The target was a DUF4825 domain-containing protein from an unclassified Bacillus.

Target sequence: MKRNTFLITITLLAAFFAYNYFSIEQTTYGDVVSNLLKDNETVIRVEISKTSYNDNAVTSRKTAIISNEDSINRLLKEPVDMELKTHDRNPAIVYWLTFYTDVEEIKGFDIIMDNELALIGKEQYRISGNNKLAETIENLHIDWETH

Starting nanobody, numbered sequentially along the chain: QVQLVESGGGPVEAGGSLRLSCAASGRTSSIEGMAWFRQAPGKEREFLSVLIGEFVFRSIADSVKGRFTMSRDPAKITVYLQMNGLKPEDTAVYYCAARDEDNSAINILDGPGVDWGQGTQVTVSS

Predicted complex (target, then binder):
């Protein structure tokens, strides 16, 4: 009985450490973004670009400035439950968003991403499932400038 | 003002490798980003790779995907472009660029305020 209790305890400790390890690695878009913004900061402008690739070359680069409150709120809120896991590789530059806040006109943070990977602020993530932020971008009526 | 000098170009046989260097001089303490571009005769300048902060981002164009890697010397303002598996279509003038302001989605390494090198010729023979 003591030997069985010892083995059960070791197993529960290992499960506890494994659970905590994997839980620490997983997060959501909403949590990441809320941690990058201070409680009193409001996003007032988003600079965005989209780079398209086909065959052997970049086929286009489009840019826009988004200042509309409804569009900014959609970018912040619609992907709120998008699951992220910490990762060690950079995305390709497909979408790039630069968020500016109302505090002294300072750049708040960047998001650079492709369909599967994102750099948000200074941390690298893998996106689980569909890229909900990319879906929001494509569903907005963005007034793109082509380059 | 920042002066950029690219080096390491030249002739190379298909399948070969080259390592390009870009050394910055002048007011280098203000440099916030550096990038590699190329331009083949009769074609538009093509983005290859950019260093922003501590992170290197690459173009995902199929023509260069997996073959070109940008890196930096952490001790100095020098960036490199390692080119492997070179093909005749990689023949171009390769340019380094630098910018002294934070990059954003709109102002990344094109347009006014970017310092460009003179370029280094890469010629890949079959």
């Amino acid at each position: 009985m003591k030997r069985n209790t010892f083995l059960i305890t070791i197993t529960l400790l290992a499960a506890f450490f494994a659970y905590n390890y994997f839980s620490i690695e997983q997060t959501t878009y909403g949590d990441v973004v809320s941690n990058l913004l201070k409680d009193n900061e409001t996003v007032i402008r988003v600079e965005i670009s989209k780079t398209s690739y086909n065959d052997n070359a970049v086929t286009s680069r489009k840019t826009a400035i988004i200042s509309n409150e409804d569009s900014i709120n959609r970018l912040l809120k619609e992907p709120v439950d998008m699951e992220l896991k910490t990762h060690d590789r950079n995305p390709a530059i497909v979408y790039w968003l630069t968020f500016y806040t109302d505090v002294e006109e300072i750049k708040g943070f960047d998001i650079i991403m492709d369909n599967e990977l994102a750099l948000i602020g200074k941390e690298q993530y893998r996106i689980s499932g569909n890229n909900k932020l990319a879906e929001t971008i494509e569903n907005l009526h963005i007034d793109w400038e082509t380059h | 003002q920042v002066q950029l000098v690219e080096s390491g170009g030249g002739p190379v046989e298909a399948g070969g490798s080259l390592r390009l260097s870009c050394a910055a001089s002048g007011r280098t303490s203000s440099i916030e980003g550096m990038a590699w571009f190329r331009q083949a005769p009769g074609k538009e300048r093509e983005f290859l790779s950019v260093l922003i902060g501590e992170f290197v981002f690459r173009s995902i164009a199929d023509s260069v995907k997996g073959r070109f890697t940008m890196s930096r010397d952490p001790a100095k303002i020098t960036v490199y472009l390692q080119m492997n598996g070179l093909k005749p279509e990689d023949t171009a003038v390769y340019y380094c660029a630098a910018r002294d302001e934070d990059n954003s989605a709109i102002n990344i390494l094109d347009g006014p305020g970017v310092d460009w090198g003179q370029g280094t010729q890469v010629t890949v023979s079959s």

All structures and binding outcomes here were computed, and none was measured.

## Round 1: E101K, A105S, I106P

Three mutations altered the binder's CDR3. E101 had no stable contact, A105 lay against target E47, I48 and W96, and I106 against target E47, T63 and I65. Both backbones hydrogen-bonded to target R61. The variant scored below the starting design. It could not be placed reliably, leaving the cause unclear.

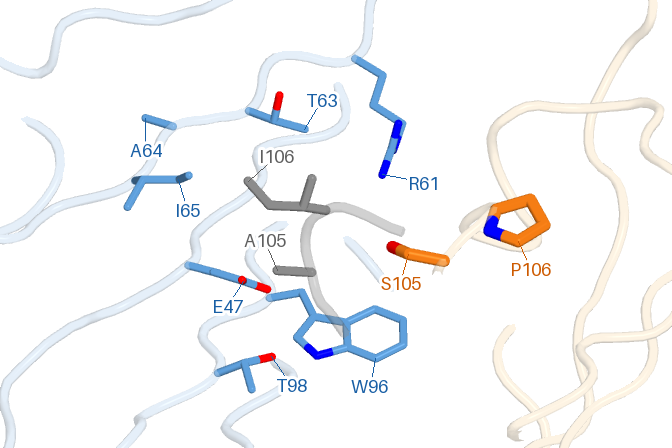
I106P and A105S overlaid on the earlier pose near target E47, R61 and W96, with old side chains gray, new ones orange and target residues blue. Dashes in these pictures mark polar contacts in a single prediction; the text follows the consensus of the predictions, so the two can differ.

## Round 2: E101K, I106P

E101K and I106P were repeated, with binder A105 left against target W96. Predicted affinity was again lower and the pose uncertain, so the loss did not require A105S. Proline restricts the backbone and may have strained this version of the loop.

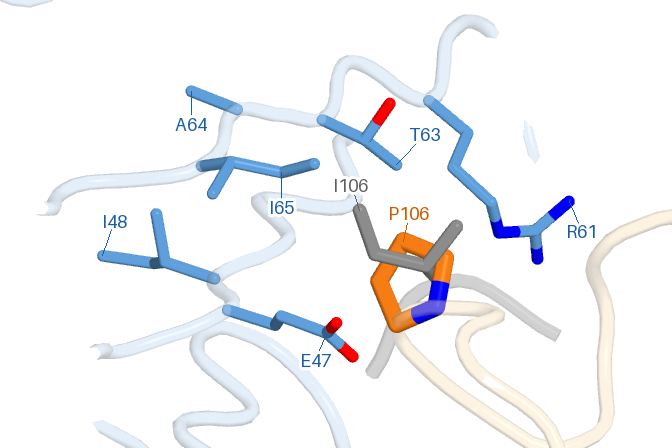
I106P beside target E47, R61, T63 and I65.

## Round 3: I52Y, F57Y

In the binder's CDR2, I52 touched target W96, while F57 nestled among target N90, P91, I93, I112 and L119. The two tyrosines were predicted to diminish binding. No dependable pose emerged, but extra bulk or hydroxyl groups may have suited these largely nonpolar contacts poorly.

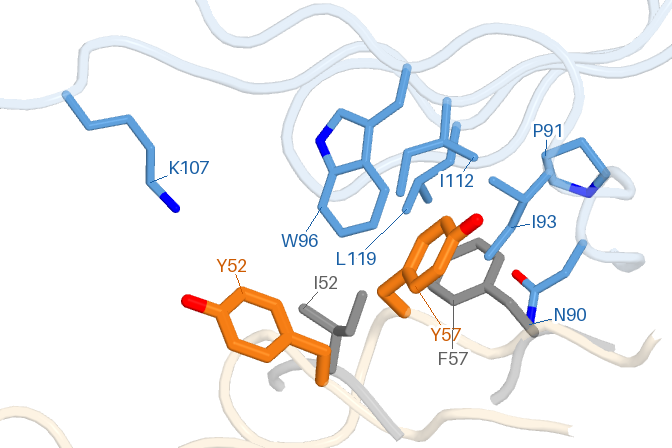
F57Y and I52Y overlaid on the earlier pose near target I93, W96 and I112.

## Round 4: R58I, A105V

Binder R58 only grazed target A92, whereas A105 met target E47, I48 and W96. The pair was predicted to boost binding, and this variant became the incumbent.

The binder shifted. I58 made no stable contact, V105 and V50 rested on target W96, and binder E32 and D62 bonded to target K107 and N56, respectively. The hydrogen bond from binder I106 to target R61 disappeared. The gain may have come from this repositioning, and neither mutation could be credited alone.

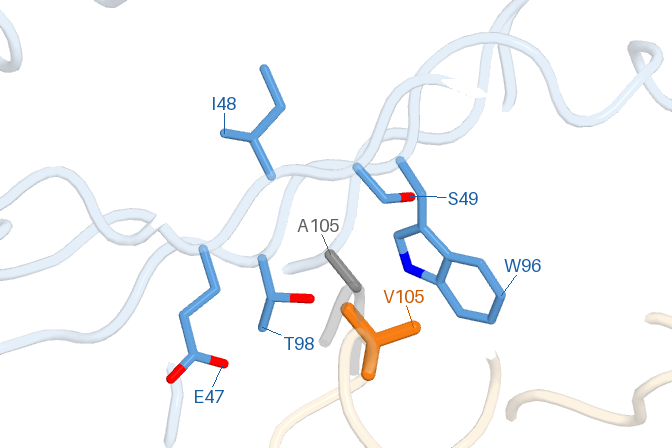
A105V beside target E47, W96 and T98.

## Round 5: F55S, I106P, D110T

Binder F55 contacted target L119, K122 and Q124, I106 touched target E47 and T63, and binder D110 formed a salt bridge with target R61. This variant scored far below the incumbent and had no reliable pose. Removing an aromatic ring and a charge pair while constraining the loop plausibly cost too much.

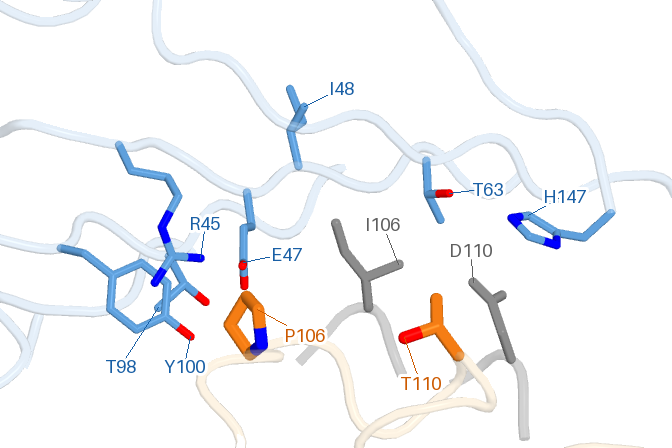
I106P and D110T overlaid on the earlier pose near target E47, T63 and H147.

## Round 6: E101K, V105S

Binder E101 still lacked a steady partner, and V105 leaned on target W96. The mutations were predicted to be advantageous, and both were kept. S105 now touched target T98, while K101 found no lasting contact. A small polar residue may have suited the threonine's surroundings, though the contacts did not clearly explain the gain.

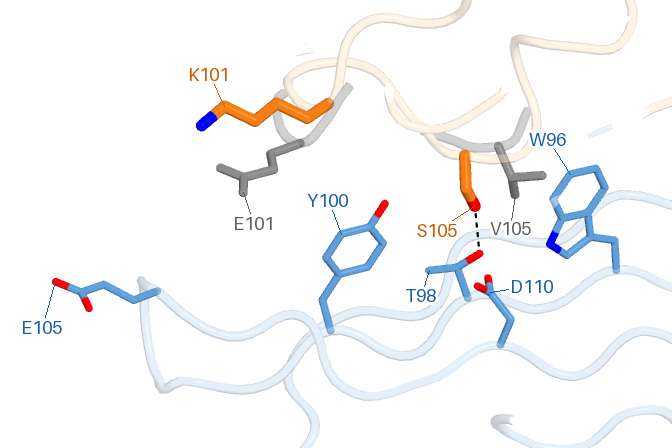
V105S and E101K with target W96, T98 and Y100.

## Round 7: D102S, I106P

Binder D102 had no stable contact, and I106 now sat against target S49, T63 and W96. Predicted affinity was much lower. With no trustworthy pose, lost isoleucine packing or an altered loop shape remained only possible explanations.

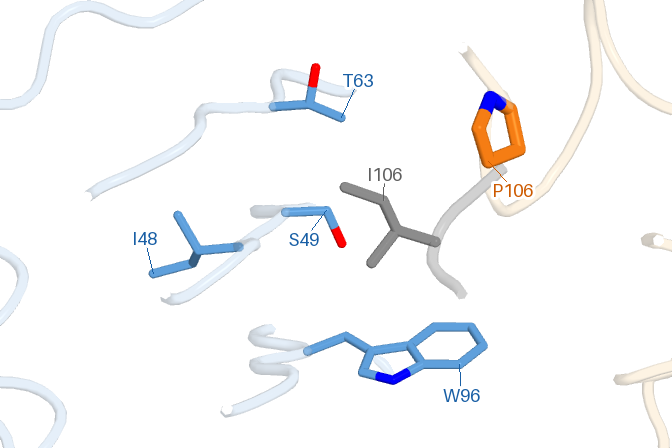
I106P overlaid on the earlier pose near target S49, T63 and W96.

## Round 8: V56Q, F57Q

The backbone of binder V56 hydrogen-bonded to target N90, and F57 occupied the patch around target I93 and I112. Two glutamines were predicted to be severely damaging. The binding geometry was unresolved, but a polar amide was probably a poor substitute for the ring on that hydrophobic surface.

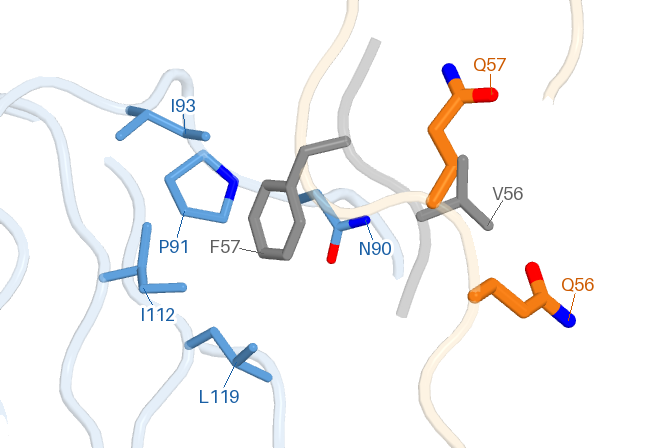
F57Q and V56Q overlaid on the earlier pose near target N90, I93 and I112.

## Round 9: S105H, I106S

Binder S105 touched target T98, and I106 touched target S49, T63 and W96. The variant scored below the incumbent. H105 merely brushed target R45, E47 and Y100, and S106 barely reached target E47. A new backbone hydrogen bond from binder S104 to target Y100 apparently did not offset the lost packing.

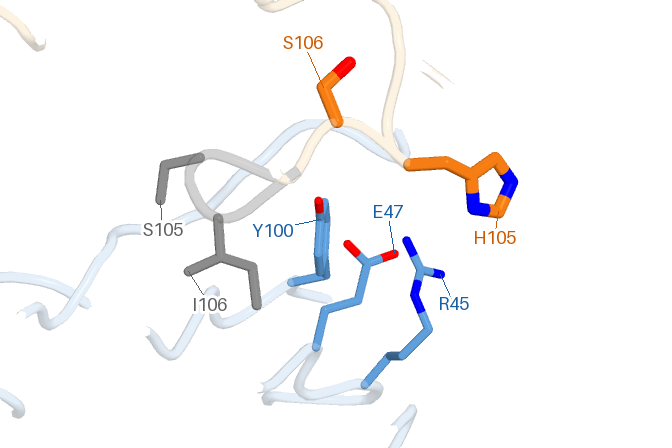
I106S and S105H near target R45, E47 and Y100, with the old binder overlaid on the new pose.

## Round 10: E32D, D102S, I106P

The round 7 mutations were joined by E32D in CDR1. Binder E32 and D102 had no steady contacts, while I106 lay on target S49, T63 and W96. Predicted affinity was higher, and all three entered the incumbent.

P106 only skimmed target E47 and T98, and S102 stayed unengaged. However, binder S105 gained a backbone hydrogen bond to target Y100, and binder I60 reached target N56. E32D alone separated this variant from round 7, so it made the difference in this background. Its own contacts did not explain why, since it sat near a like charge, target D110.

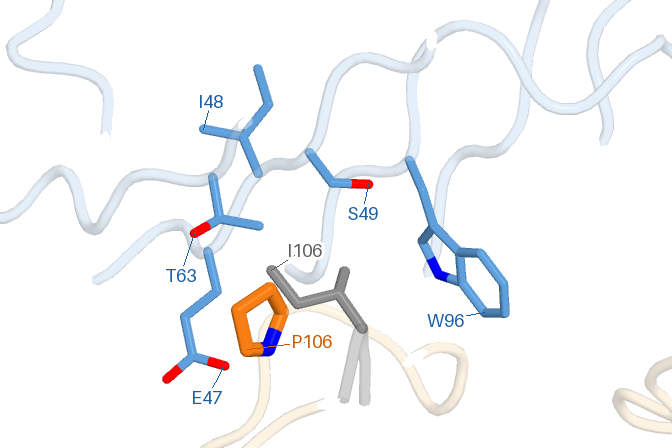
I106P beside target E47, S49, T63 and W96.

## Round 11: E54D, F55S

Binder E54 had no regular partner, while F55 covered target L119, K122 and Q124. The pair was predicted to diminish binding. D54 remained free, and S55 kept target L119 and hydrogen-bonded to target N90. That bond probably could not replace the ring's broader packing.

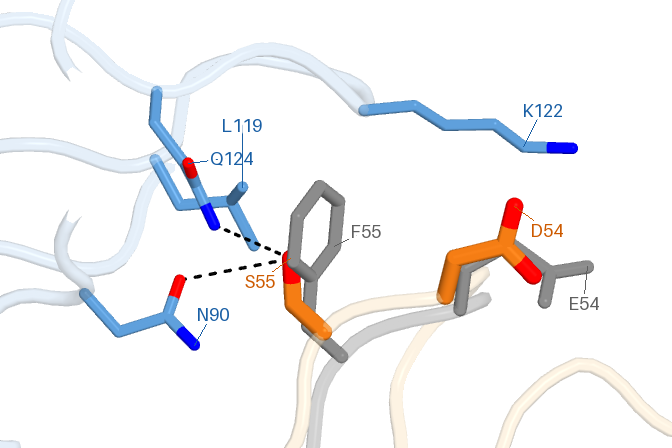
F55S and E54D beside target N90, L119, K122 and Q124.

## Round 12: V56P, L109A

Binder V56 bonded through its backbone to target N90, and L109 rested on target W96. The result scored far below the incumbent, without a credible pose. Proline, which lacks an amide hydrogen, may have disrupted the backbone bond, and alanine offered less surface to the tryptophan.

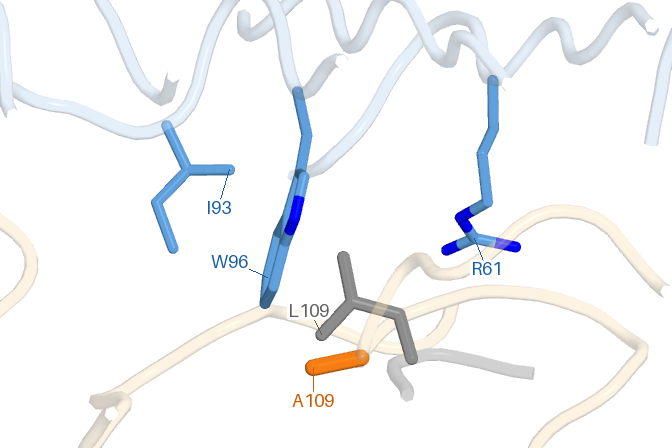
L109A with target R61, I93 and W96.

## Round 13: E54D, F55S, I58T

I58T was added to the round 11 pair. Of these binder residues, only F55 had steady contacts, with target L119, K122 and Q124. Predicted affinity fell sharply. S55 retained only target L119, and binder D62 lost its hydrogen bond to target N56. Although T58 made no stable contact, it seemed to deepen the loss, perhaps by altering how CDR2 sat.

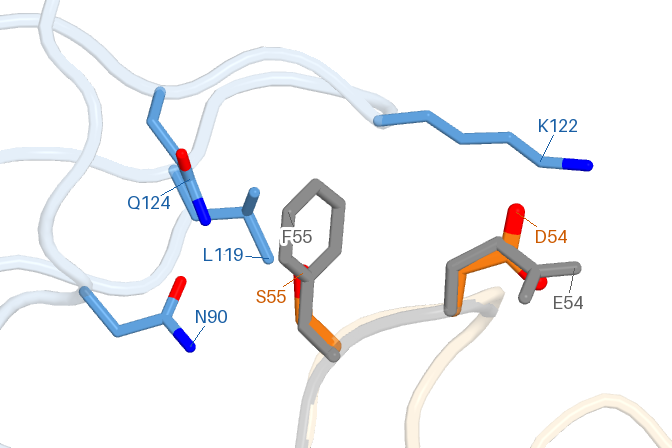
F55S and E54D near target L119, K122 and Q124.

## Round 14: S104H, D110T

Binder S104 lightly touched target R45, E47 and Y100, and binder D110 paired with target R61. The mutations were predicted to be tolerated, with about equal binding, and the incumbent stayed. H104 met target Y100 and hydrogen-bonded to the backbone of target E104. T110 bonded to target E47 and touched target T63. These gains may have balanced the loss of the salt bridge and of contacts with target N56 and T98.

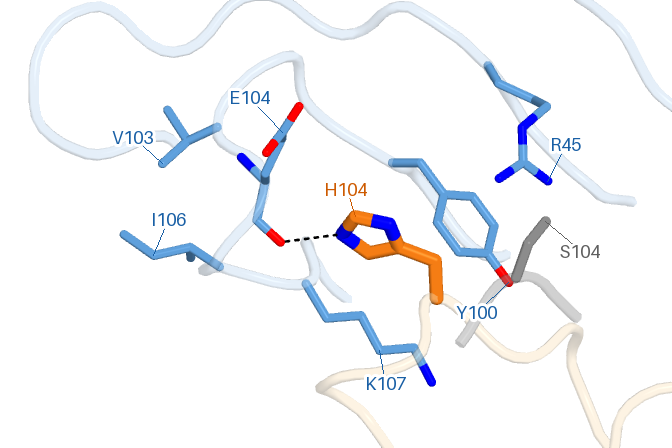
S104H near target Y100 and E104, with the old binder overlaid on the new pose.

## Round 15: F57L, K101G

Binder F57 sat among target N90, P91, I93, I112 and L119, and K101 now lay along target K107. The pair was predicted to be very damaging. L57 reached the same five residues, but G101 scarcely touched target K107, and contacts with target N56 and T98 were lost. Leucine may have filled the patch less well, or glycine may have loosened CDR3.

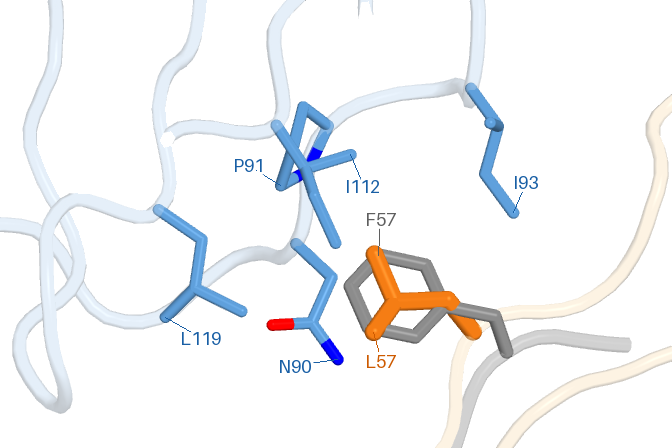
F57L among target N90, P91, I93, I112 and L119.

## Round 16: E54D, F55S, R99G

R99G accompanied the round 11 pair, which again removed the ring from target L119, K122 and Q124. Binder R99 hydrogen-bonded to target T98 and formed a salt bridge with target D110. This variant scored far below the incumbent and could not be positioned with confidence. The steeper drop than in round 11 suggested that the arginine mattered.

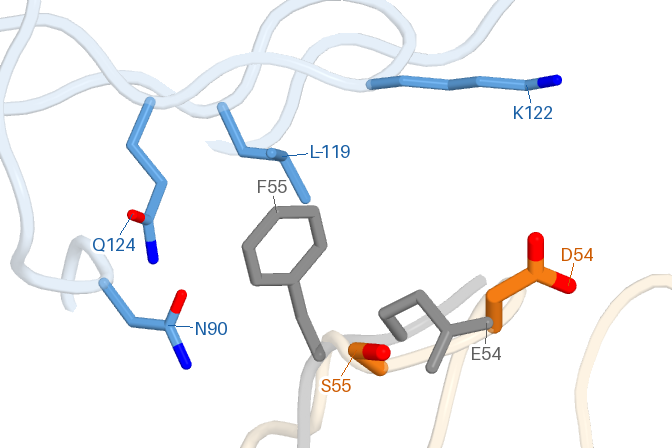
F55S and E54D overlaid on the earlier pose near target L119, K122 and Q124.

## Round 17: R99T, S105A

Binder R99 engaged target T98 and D110, while the S105 backbone bonded to target E47 and Y100. Predicted affinity was far lower. The binder shifted, leaving T99 without a steady partner and A105 just grazing target W96, T98 and K107. New packing on target W96 and R61 apparently could not compensate for the missing polar bonds.

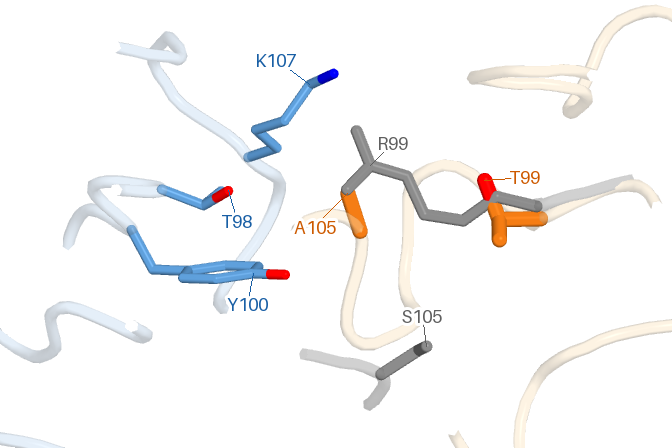
S105A and R99T near target T98, Y100 and K107, with the old binder overlaid on the new pose.

## The final design and the target's preferences

The round 10 incumbent was best overall and scored far above the start, with a moderately confident predicted interface. It carried E32D, R58I, E101K, D102S, A105S and I106P.

Final sequence: QVQLVESGGGPVEAGGSLRLSCAASGRTSSIDGMAWFRQAPGKEREFLSVLIGEFVFISIADSVKGRFTMSRDPAKITVYLQMNGLKPEDTAVYYCAARDKSNSSPNILDGPGVDWGQGTQVTVSS

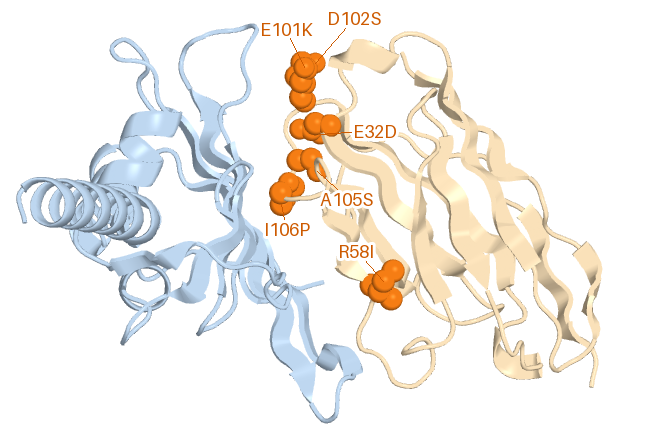
The final complex, with the target pale blue, the binder pale orange and side chains that differ from the start as orange spheres.

The predictions favored phenylalanines in CDR2, with F57 on the target's hydrophobic patch around I93 and I112, and F55 across target L119, K122 and Q124. Between them, the V56 backbone bonded to target N90. Aliphatic binder residues V50, I52, I108 and L109 surrounded target W96.

In CDR3, they favored arginine at 99, facing target T98 and D110, and a small serine at 105, whose backbone reached target E47 and Y100. The salt bridge to target R61 appeared replaceable when other contacts formed.

The predictions argued against polar replacements at binder positions 55 and 57, and against shortening R99, although these were always tested alongside other mutations. Proline at 106 depended on context and was favored only together with E32D and D102S.